# Designing a minibinder for a Massilia heavy-metal-associated domain-containing protein

The target is a heavy-metal-associated domain-containing protein from Massilia.

Target sequence: MIHQNLQLAGVLDAAGVAKITKALRAIDGVAEAVASDGASRVGIVYDSDSTSAQEIAAVLERAGYPLHDKPKSGGGCCGACGGSGH

Starting binder: SEIEVLVPKAQAKEIRAYLLSNNILAWIERNEDNPDYATIFIRPDGKRVTITEEDGKVTVEVD

Structure prediction before any mutation:
Amino acid sequence: MIHQNLQLAGVLDAAGVAKITKALRAIDGVAEAVASDGASRVGIVYDSDSTSAQEIAAVLERAGYPLHDKPKSGGGCCGACGGSGH
Amino acid sequence: SEIEVLVPKAQAKEIRAYLLSNNILAWIERNEDNPDYATIFIRPDGKRVTITEEDGKVTVEVD
Repeated sequence: MIHQNLQLAGVLDAAGVAKITKALRAIDGVAEAVASDGASRVGIVYDSDSTSAQEIAAVLERAGYPLHDKPKSGGGCCGACGGSGH
Repeated sequence: SEIEVLVPKAQAKEIRAYLLSNNILAWIERNEDNPDYATIFIRPDGKRVTITEEDGKVTVEVD
């Protein structure tokens, strides 16, 4: 199981908490989804063989609560990797 | 945008795996109304996806 805290682009209200919790828990392979009113983060536990972070992100986007994907989502190589020595 | 397909639960993971192997995002949601089935959501993103059903078996093909 993979444990992640996901940063949302916005802040959850009570309706958003209910909506995304239900939507995330409906995904096959998601064991837990925890969110709080007033938070901008969602705790999730999922099986990487059954789902993925990309699929979870798609469900959140469909629900209207897309992830805050900042600033570089991949390897964490800021400037140094892209510049080959700069 | 998204394609929603109801499939037998036993087939859901193989259909997802096939679509992912073709670089098509897809995921499975539980169906509370029909527990023996699952719903697959597909984002074909401009690719052609053909879905056929025969004798309760669902076939998905990427063209």

All structures and shifts in binding described here are computed predictions, unconfirmed by experiment.

## Round 1

The starting binder is the first template, the best design so far. In its second strand, E29 rests against target A26 and forms a salt bridge with target R62. What does E29→I do?

Result: Predicted binding stays about level, and the template stands. Isoleucine lies against target A26 and I27, so nonpolar contact may offset the lost charge pair.

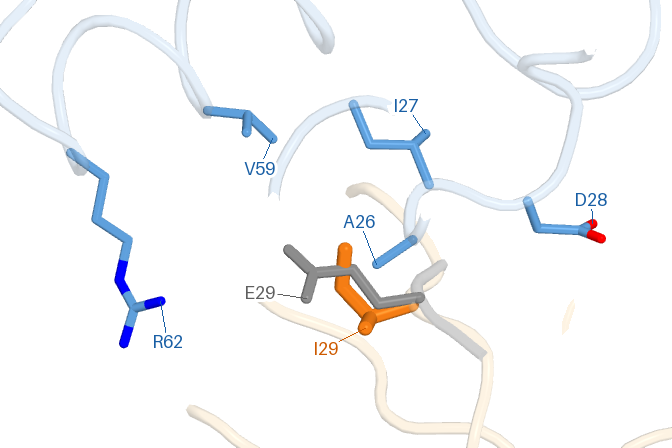
Binder E29→I near target A26, I27 and R62, with the old side chain gray, the new one orange and target residues blue. Here and below, any dashes link polar atoms that lie close in one sampled model; a bond that most other predictions lack is treated as absent in the text.

## Round 2

In the binder's loops, R30 hydrogen-bonds to the backbone of target R25, A26 and V30, while R43 contacts target A58 and pairs with E61. How does R30→Y/R43→Y fare?

Result: The pair is predicted to diminish binding sharply, and no reliable complex emerges. Tyrosine probably cannot replace arginine's charge and hydrogen bonds, though either change could be responsible.

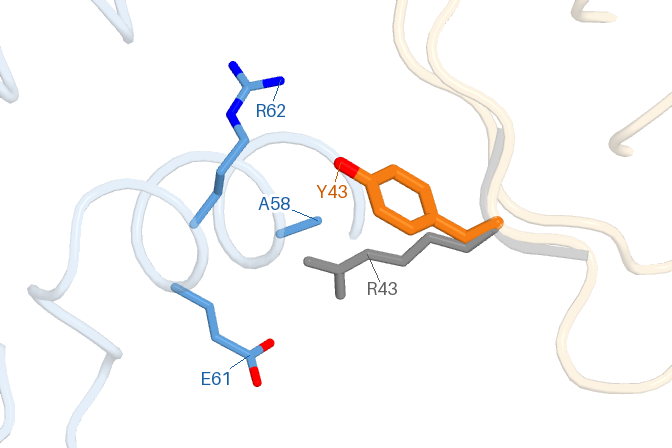
Binder R43→Y, overlaid on the earlier pose, near target A58, E61 and R62.

## Round 3

Binder E29 and R43 form salt bridges with target R62 and E61, respectively. What follows from E29→A/R43→M?

Result: Predicted binding diminishes greatly. Alanine only grazes target residues 26–28, and methionine scarcely reaches target A58. Both salt bridges go with little to replace them, a likely cause.

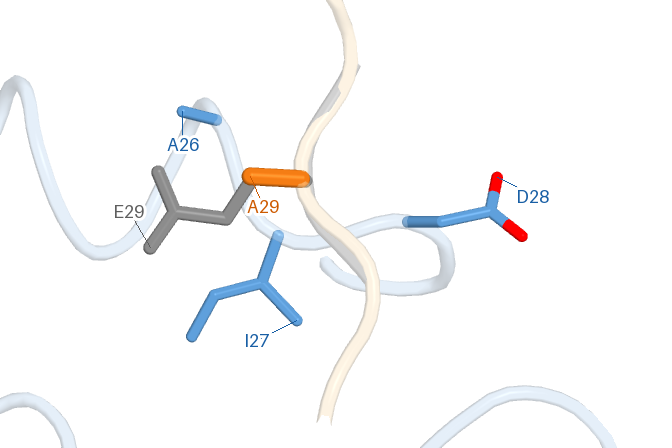
Binder E29→A near target A26, I27 and D28, with the old binder overlaid on the new pose.

## Round 4

Binder E2, in a loop, pairs with target R62. R16, in the binder's first helix, pairs with target E55 and hydrogen-bonds to the S50 backbone. What about E2→Q/R16→Y?

Result: A steep drop in binding is predicted, with no dependable pose. Neutralizing two residues that face opposite charges may explain it, but their effects cannot be separated.

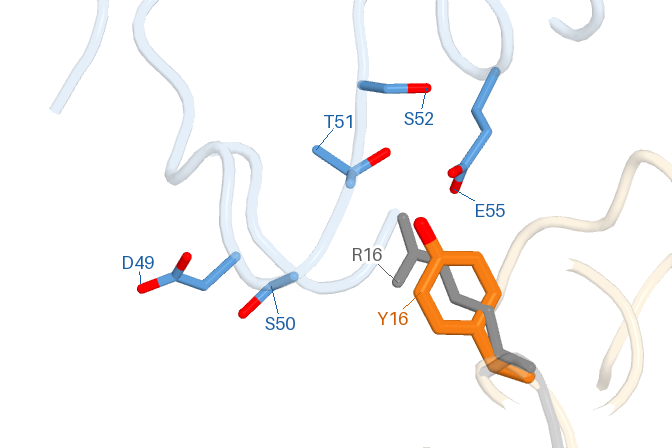
Binder R16→Y, overlaid on the earlier pose, near target D49, S50 and E55.

## Round 5

Binder A26, in the second strand, just brushes target E55, and binder E29 contacts target A26 and R62. What does A26→L/E29→I do?

Result: This combination is predicted to boost binding and becomes the template. Leucine hardly meets the target, while isoleucine covers target A26 and I27. Binder R16 gains a bond to the target D49 backbone, and binder R43 loses contact with target A58. Since E29→I alone was neutral, leucine appears to contribute, perhaps by stabilizing the strand.

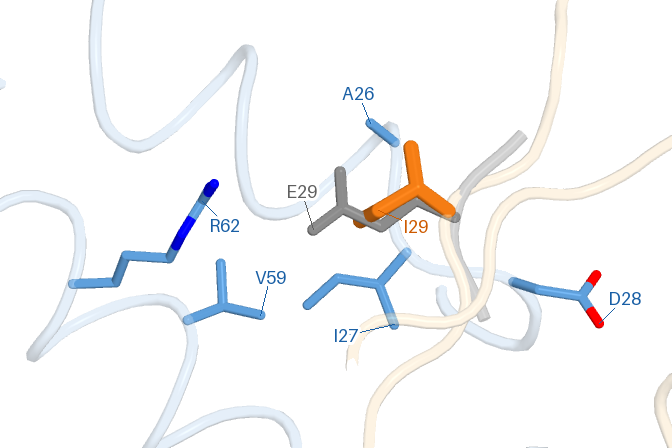
Binder E29→I near target A26, I27 and R62.

## Round 6

Binder L26 skims target E55. Its strand neighbor I28 lies against target D28, and their backbones are hydrogen-bonded. How does L26→H/I28→V fare?

Result: The changes are predicted to diminish binding, so the template stays. The contacts are essentially the same and offer no explanation.

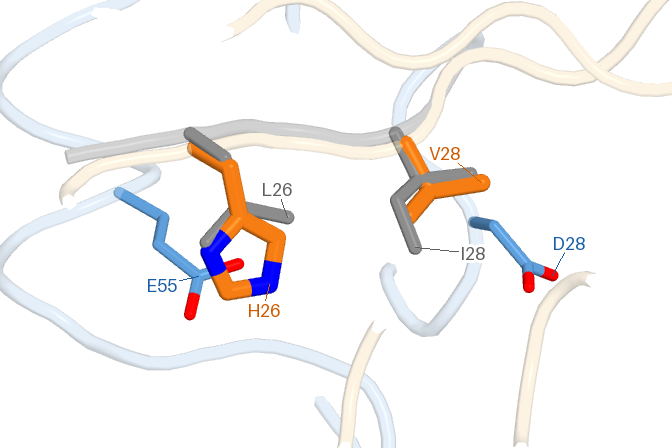
Binder L26→H/I28→V near target D28 and E55.

## Round 7

E14, in the binder's first helix, has no lasting contact with the target. Does E14→A matter?

Result: Binding is predicted to hold steady, and the change is not kept. Alanine makes no lasting contact either, consistent with a position outside the interface.

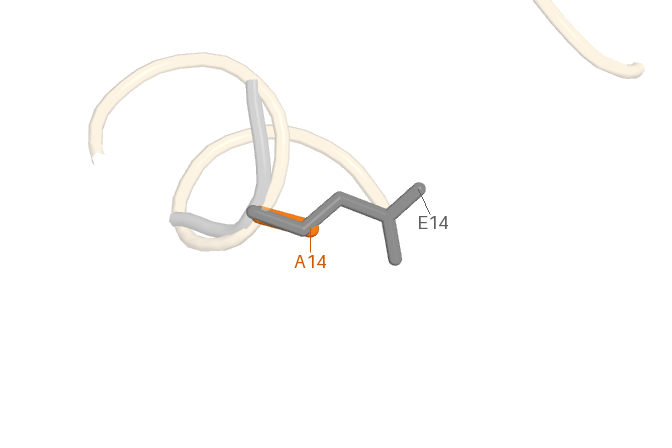
Binder E14→A, with no target residue close enough to draw.

## Round 8

Binder L26 lies at the fringe of target E55, and binder I28 pairs with target D28 through the backbone. What follows from L26→V/I28→R?

Result: Predicted binding diminishes. Valine remains peripheral. Arginine keeps the D28 contacts and adds a bond to the target S50 backbone, but binder R16 loses its bond to target D49 and its snug fit against S50. The two arginines may compete for this loop.

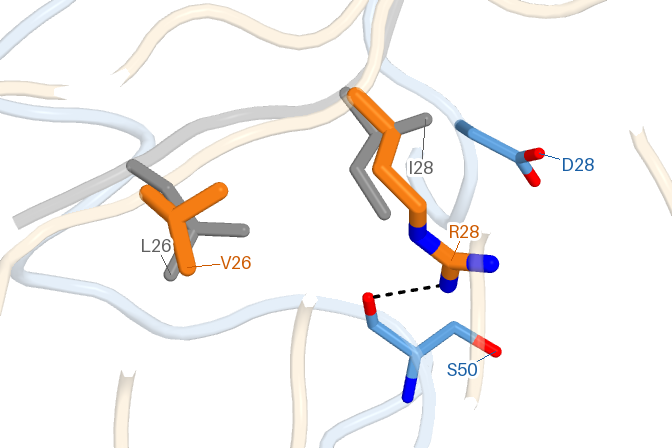
Binder L26→V/I28→R near target D28 and S50.

## Round 9

Binder E2 leans on target R62 in a salt bridge, and binder I28 sits against target D28. What about E2→D/I28→R?

Result: Binding is predicted to diminish severely, and the binder finds no convincing pose. Arginine at 28 features in a second setback and is a suspect, but this pair does not isolate it.

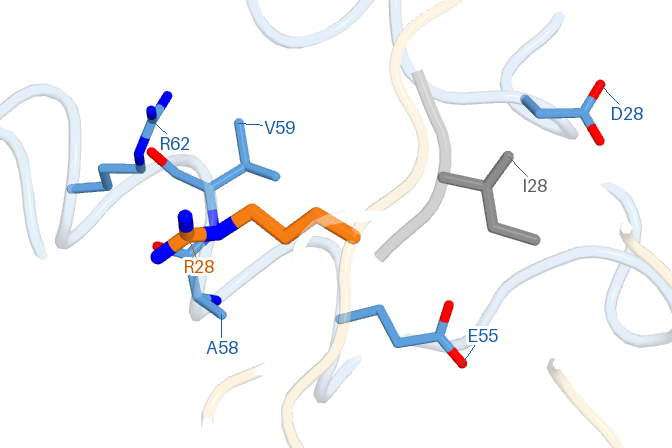
Binder I28→R, overlaid on the earlier pose, near target D28, E55 and V59.

## Round 10

In the current template, helix residue K13 only grazes target S50. What does K13→T do?

Result: The prediction is essentially unchanged, and the template keeps lysine. Threonine makes no steady contact, suggesting that the light touch contributes little here.

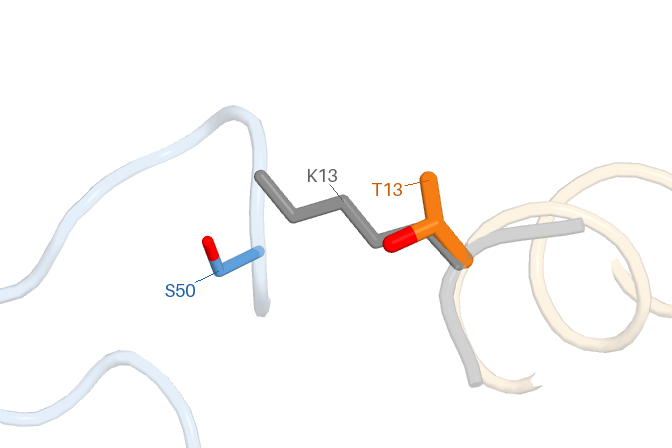
Binder K13→T near target S50.

## Round 11

Binder E2 pairs with target R62. Binder R16 pairs with target E55, bonds to the D49 and S50 backbones, and rests on S50 and T51. How does E2→I/R16→E fare?

Result: The outcome is a large predicted loss of binding, without a trustworthy complex. Isoleucine cannot form a salt bridge, and glutamate would face an acid and backbone oxygens. Either could contribute.

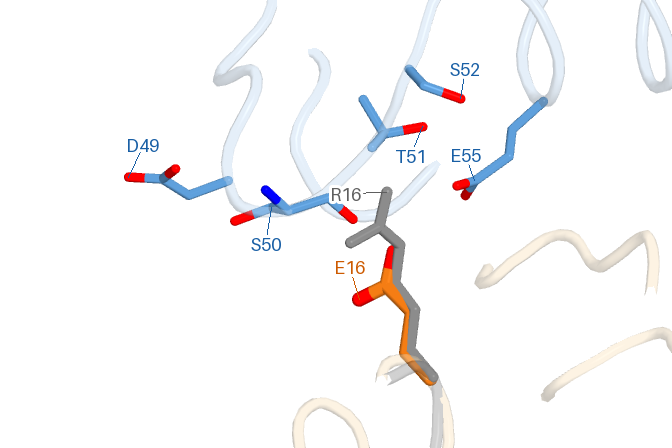
Binder R16→E, overlaid on the earlier pose, near target D49, S50 and E55.

## Round 12

Binder E2 lies against target R62 and pairs with its charge, whereas binder D55, in a loop, has no steady target contact. What follows from E2→D/D55→G?

Result: Together they are predicted to boost binding, giving a new template. Aspartate keeps the salt bridge, and glycine stays clear of the target. Binder W27 regains contact with target E55, while binder R16 loses its bond to target D49. Glycine may ease a turn, but neither change can be credited alone.

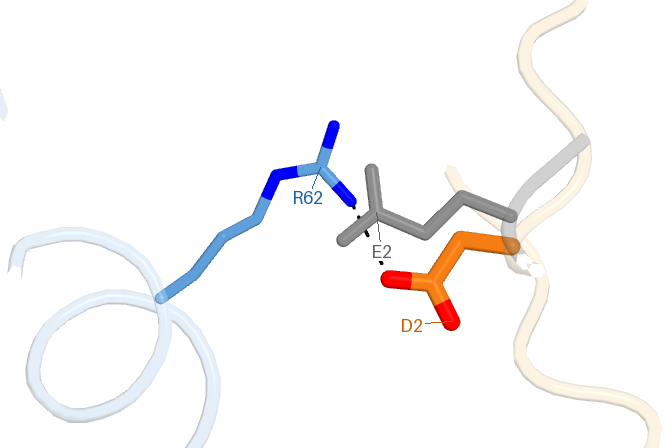
Binder E2→D near target R62.

## Round 13

Binder I29 covers target A26 and I27. What does I29→E, restoring the starting residue, do?

Result: The reversal is predicted to diminish binding, so isoleucine stays. Glutamate touches target A26 but neither covers I27 nor recovers its salt bridge with R62. That may explain why two residues that tied in round 1 now differ.

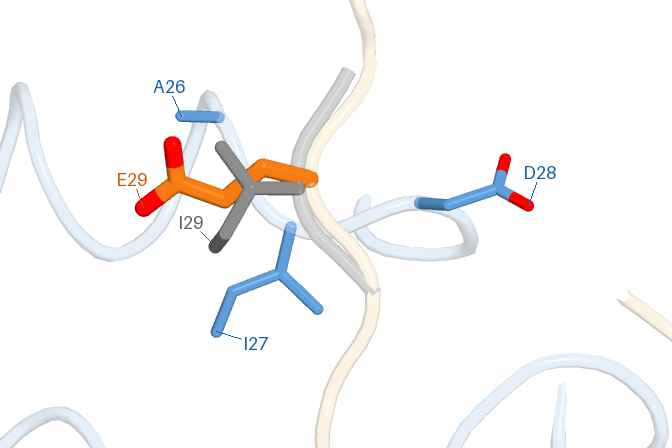
Binder I29→E near target A26, I27 and D28.

## Round 14

Binder L26 makes only glancing contact with target E55. How does L26→V fare?

Result: Valine is predicted to boost binding and joins the template. It remains peripheral, but binder K13 now bonds to target S50, and binder R16 regains the target D49 backbone. Valine favors β-strands, so it may help indirectly by shaping the binder. This also points to I28→R as the liability in round 8.

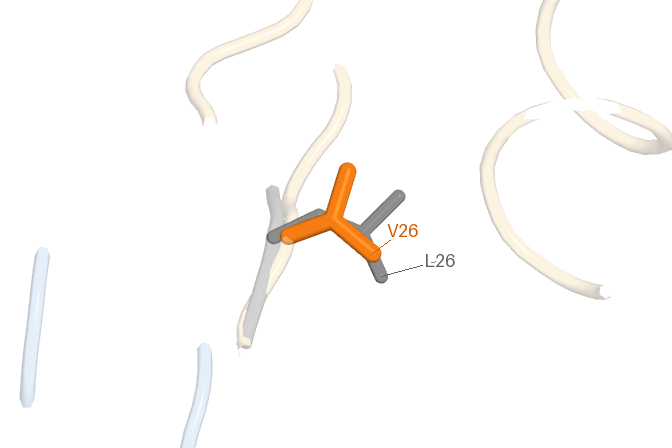
Binder L26→V, with no target residue close enough to draw.

## Round 15

Binder I28 rests on target D28, backbone bonded to backbone. What does I28→R do alone?

Result: Predicted binding diminishes drastically, and no reliable pose remains. Although an acid lies nearby, a long, charged side chain seems to suit this strand position poorly.

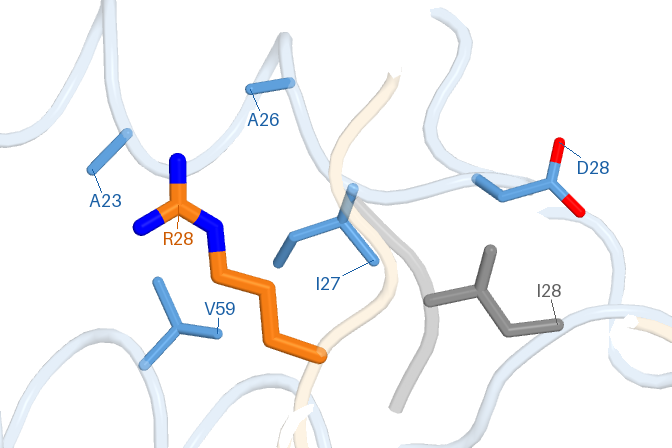
Binder I28→R, overlaid on the earlier pose, near target A26, I27 and D28.

## Round 16

Binder R16 bonds to the target D49 and S50 backbones and pairs with E55, while binder R43 pairs with target E61. What about R16→K/R43→A?

Result: These changes are predicted to diminish binding greatly. Lysine keeps target S50 and E55 but misses D49, alanine cannot pair with E61, and binder K13 loses its bond to target S50. The damage may come from either site or both.

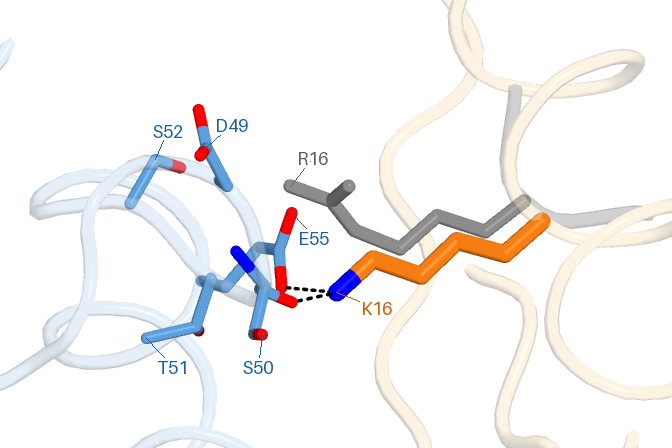
Binder R16→K near target D49, S50 and E55.

## Round 17

Binder I28 contacts target D28, while A38, in the binder's third strand, has no steady target contact. What follows from I28→R/A38→V?

Result: A major loss of binding is predicted, with no credible pose. I28→R alone does the same, so valine offers no rescue and its own effect is unknown.

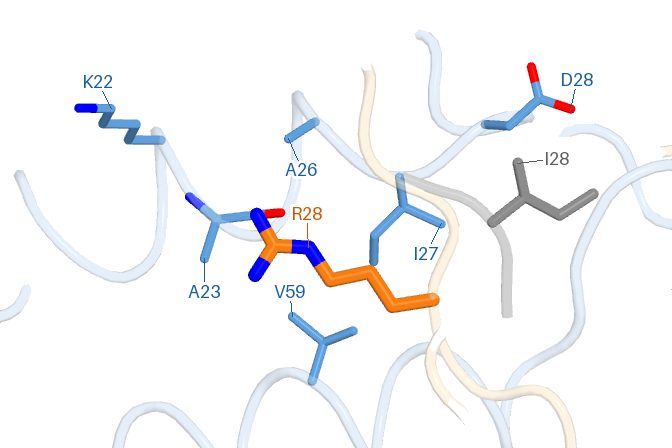
Binder I28→R, overlaid on the earlier pose, near target A26, I27 and D28.

## What does this target want from a binder?

The best design is the template from round 14, carrying E2→D/A26→V/E29→I/D55→G. It has a confidently modelled interface and is predicted to bind far better than the start.

Final binder: SDIEVLVPKAQAKEIRAYLLSNNILVWIIRNEDNPDYATIFIRPDGKRVTITEEGGKVTVEVD

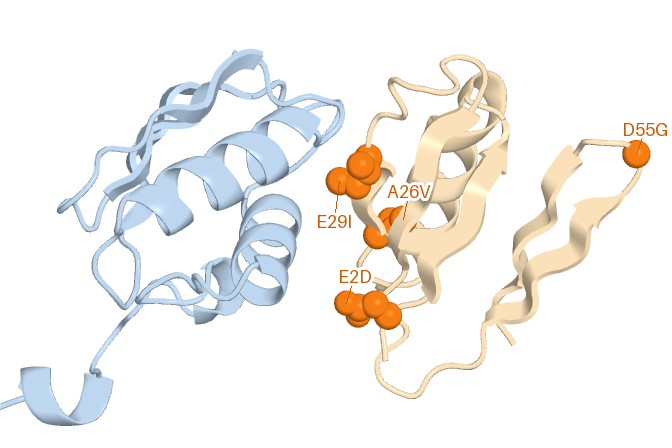
The final complex, with the target pale blue, the binder pale orange and side chains that differ from the start as orange spheres.

The predictions favor a largely nonpolar second strand. Binder I28 and the adjoining R30 make backbone bonds to target D28 and A26, while isoleucine at binder 29 covers target A26 and I27. Valine does best at binder 26, despite scarcely touching the target. Binder L25, W27 and F41, never varied, lie against the target helix spanning Q54 to R62.

Around this core, the predictions favor complementary charges: an acid at binder 2 for target R62, arginine at 16 for target E55 and the D49–S50 backbone, and arginine at 43 for target E61. These charges were removed only in paired changes, so their individual worth is uncertain. Binder positions 13 and 14 appear tolerant, and glycine at 55 is supported only alongside D2.

The predictions argue against arginine at binder 28, glutamate at 29 once its salt bridge is gone, and stripping the charged anchors, including replacing R30 and R43 together with tyrosines.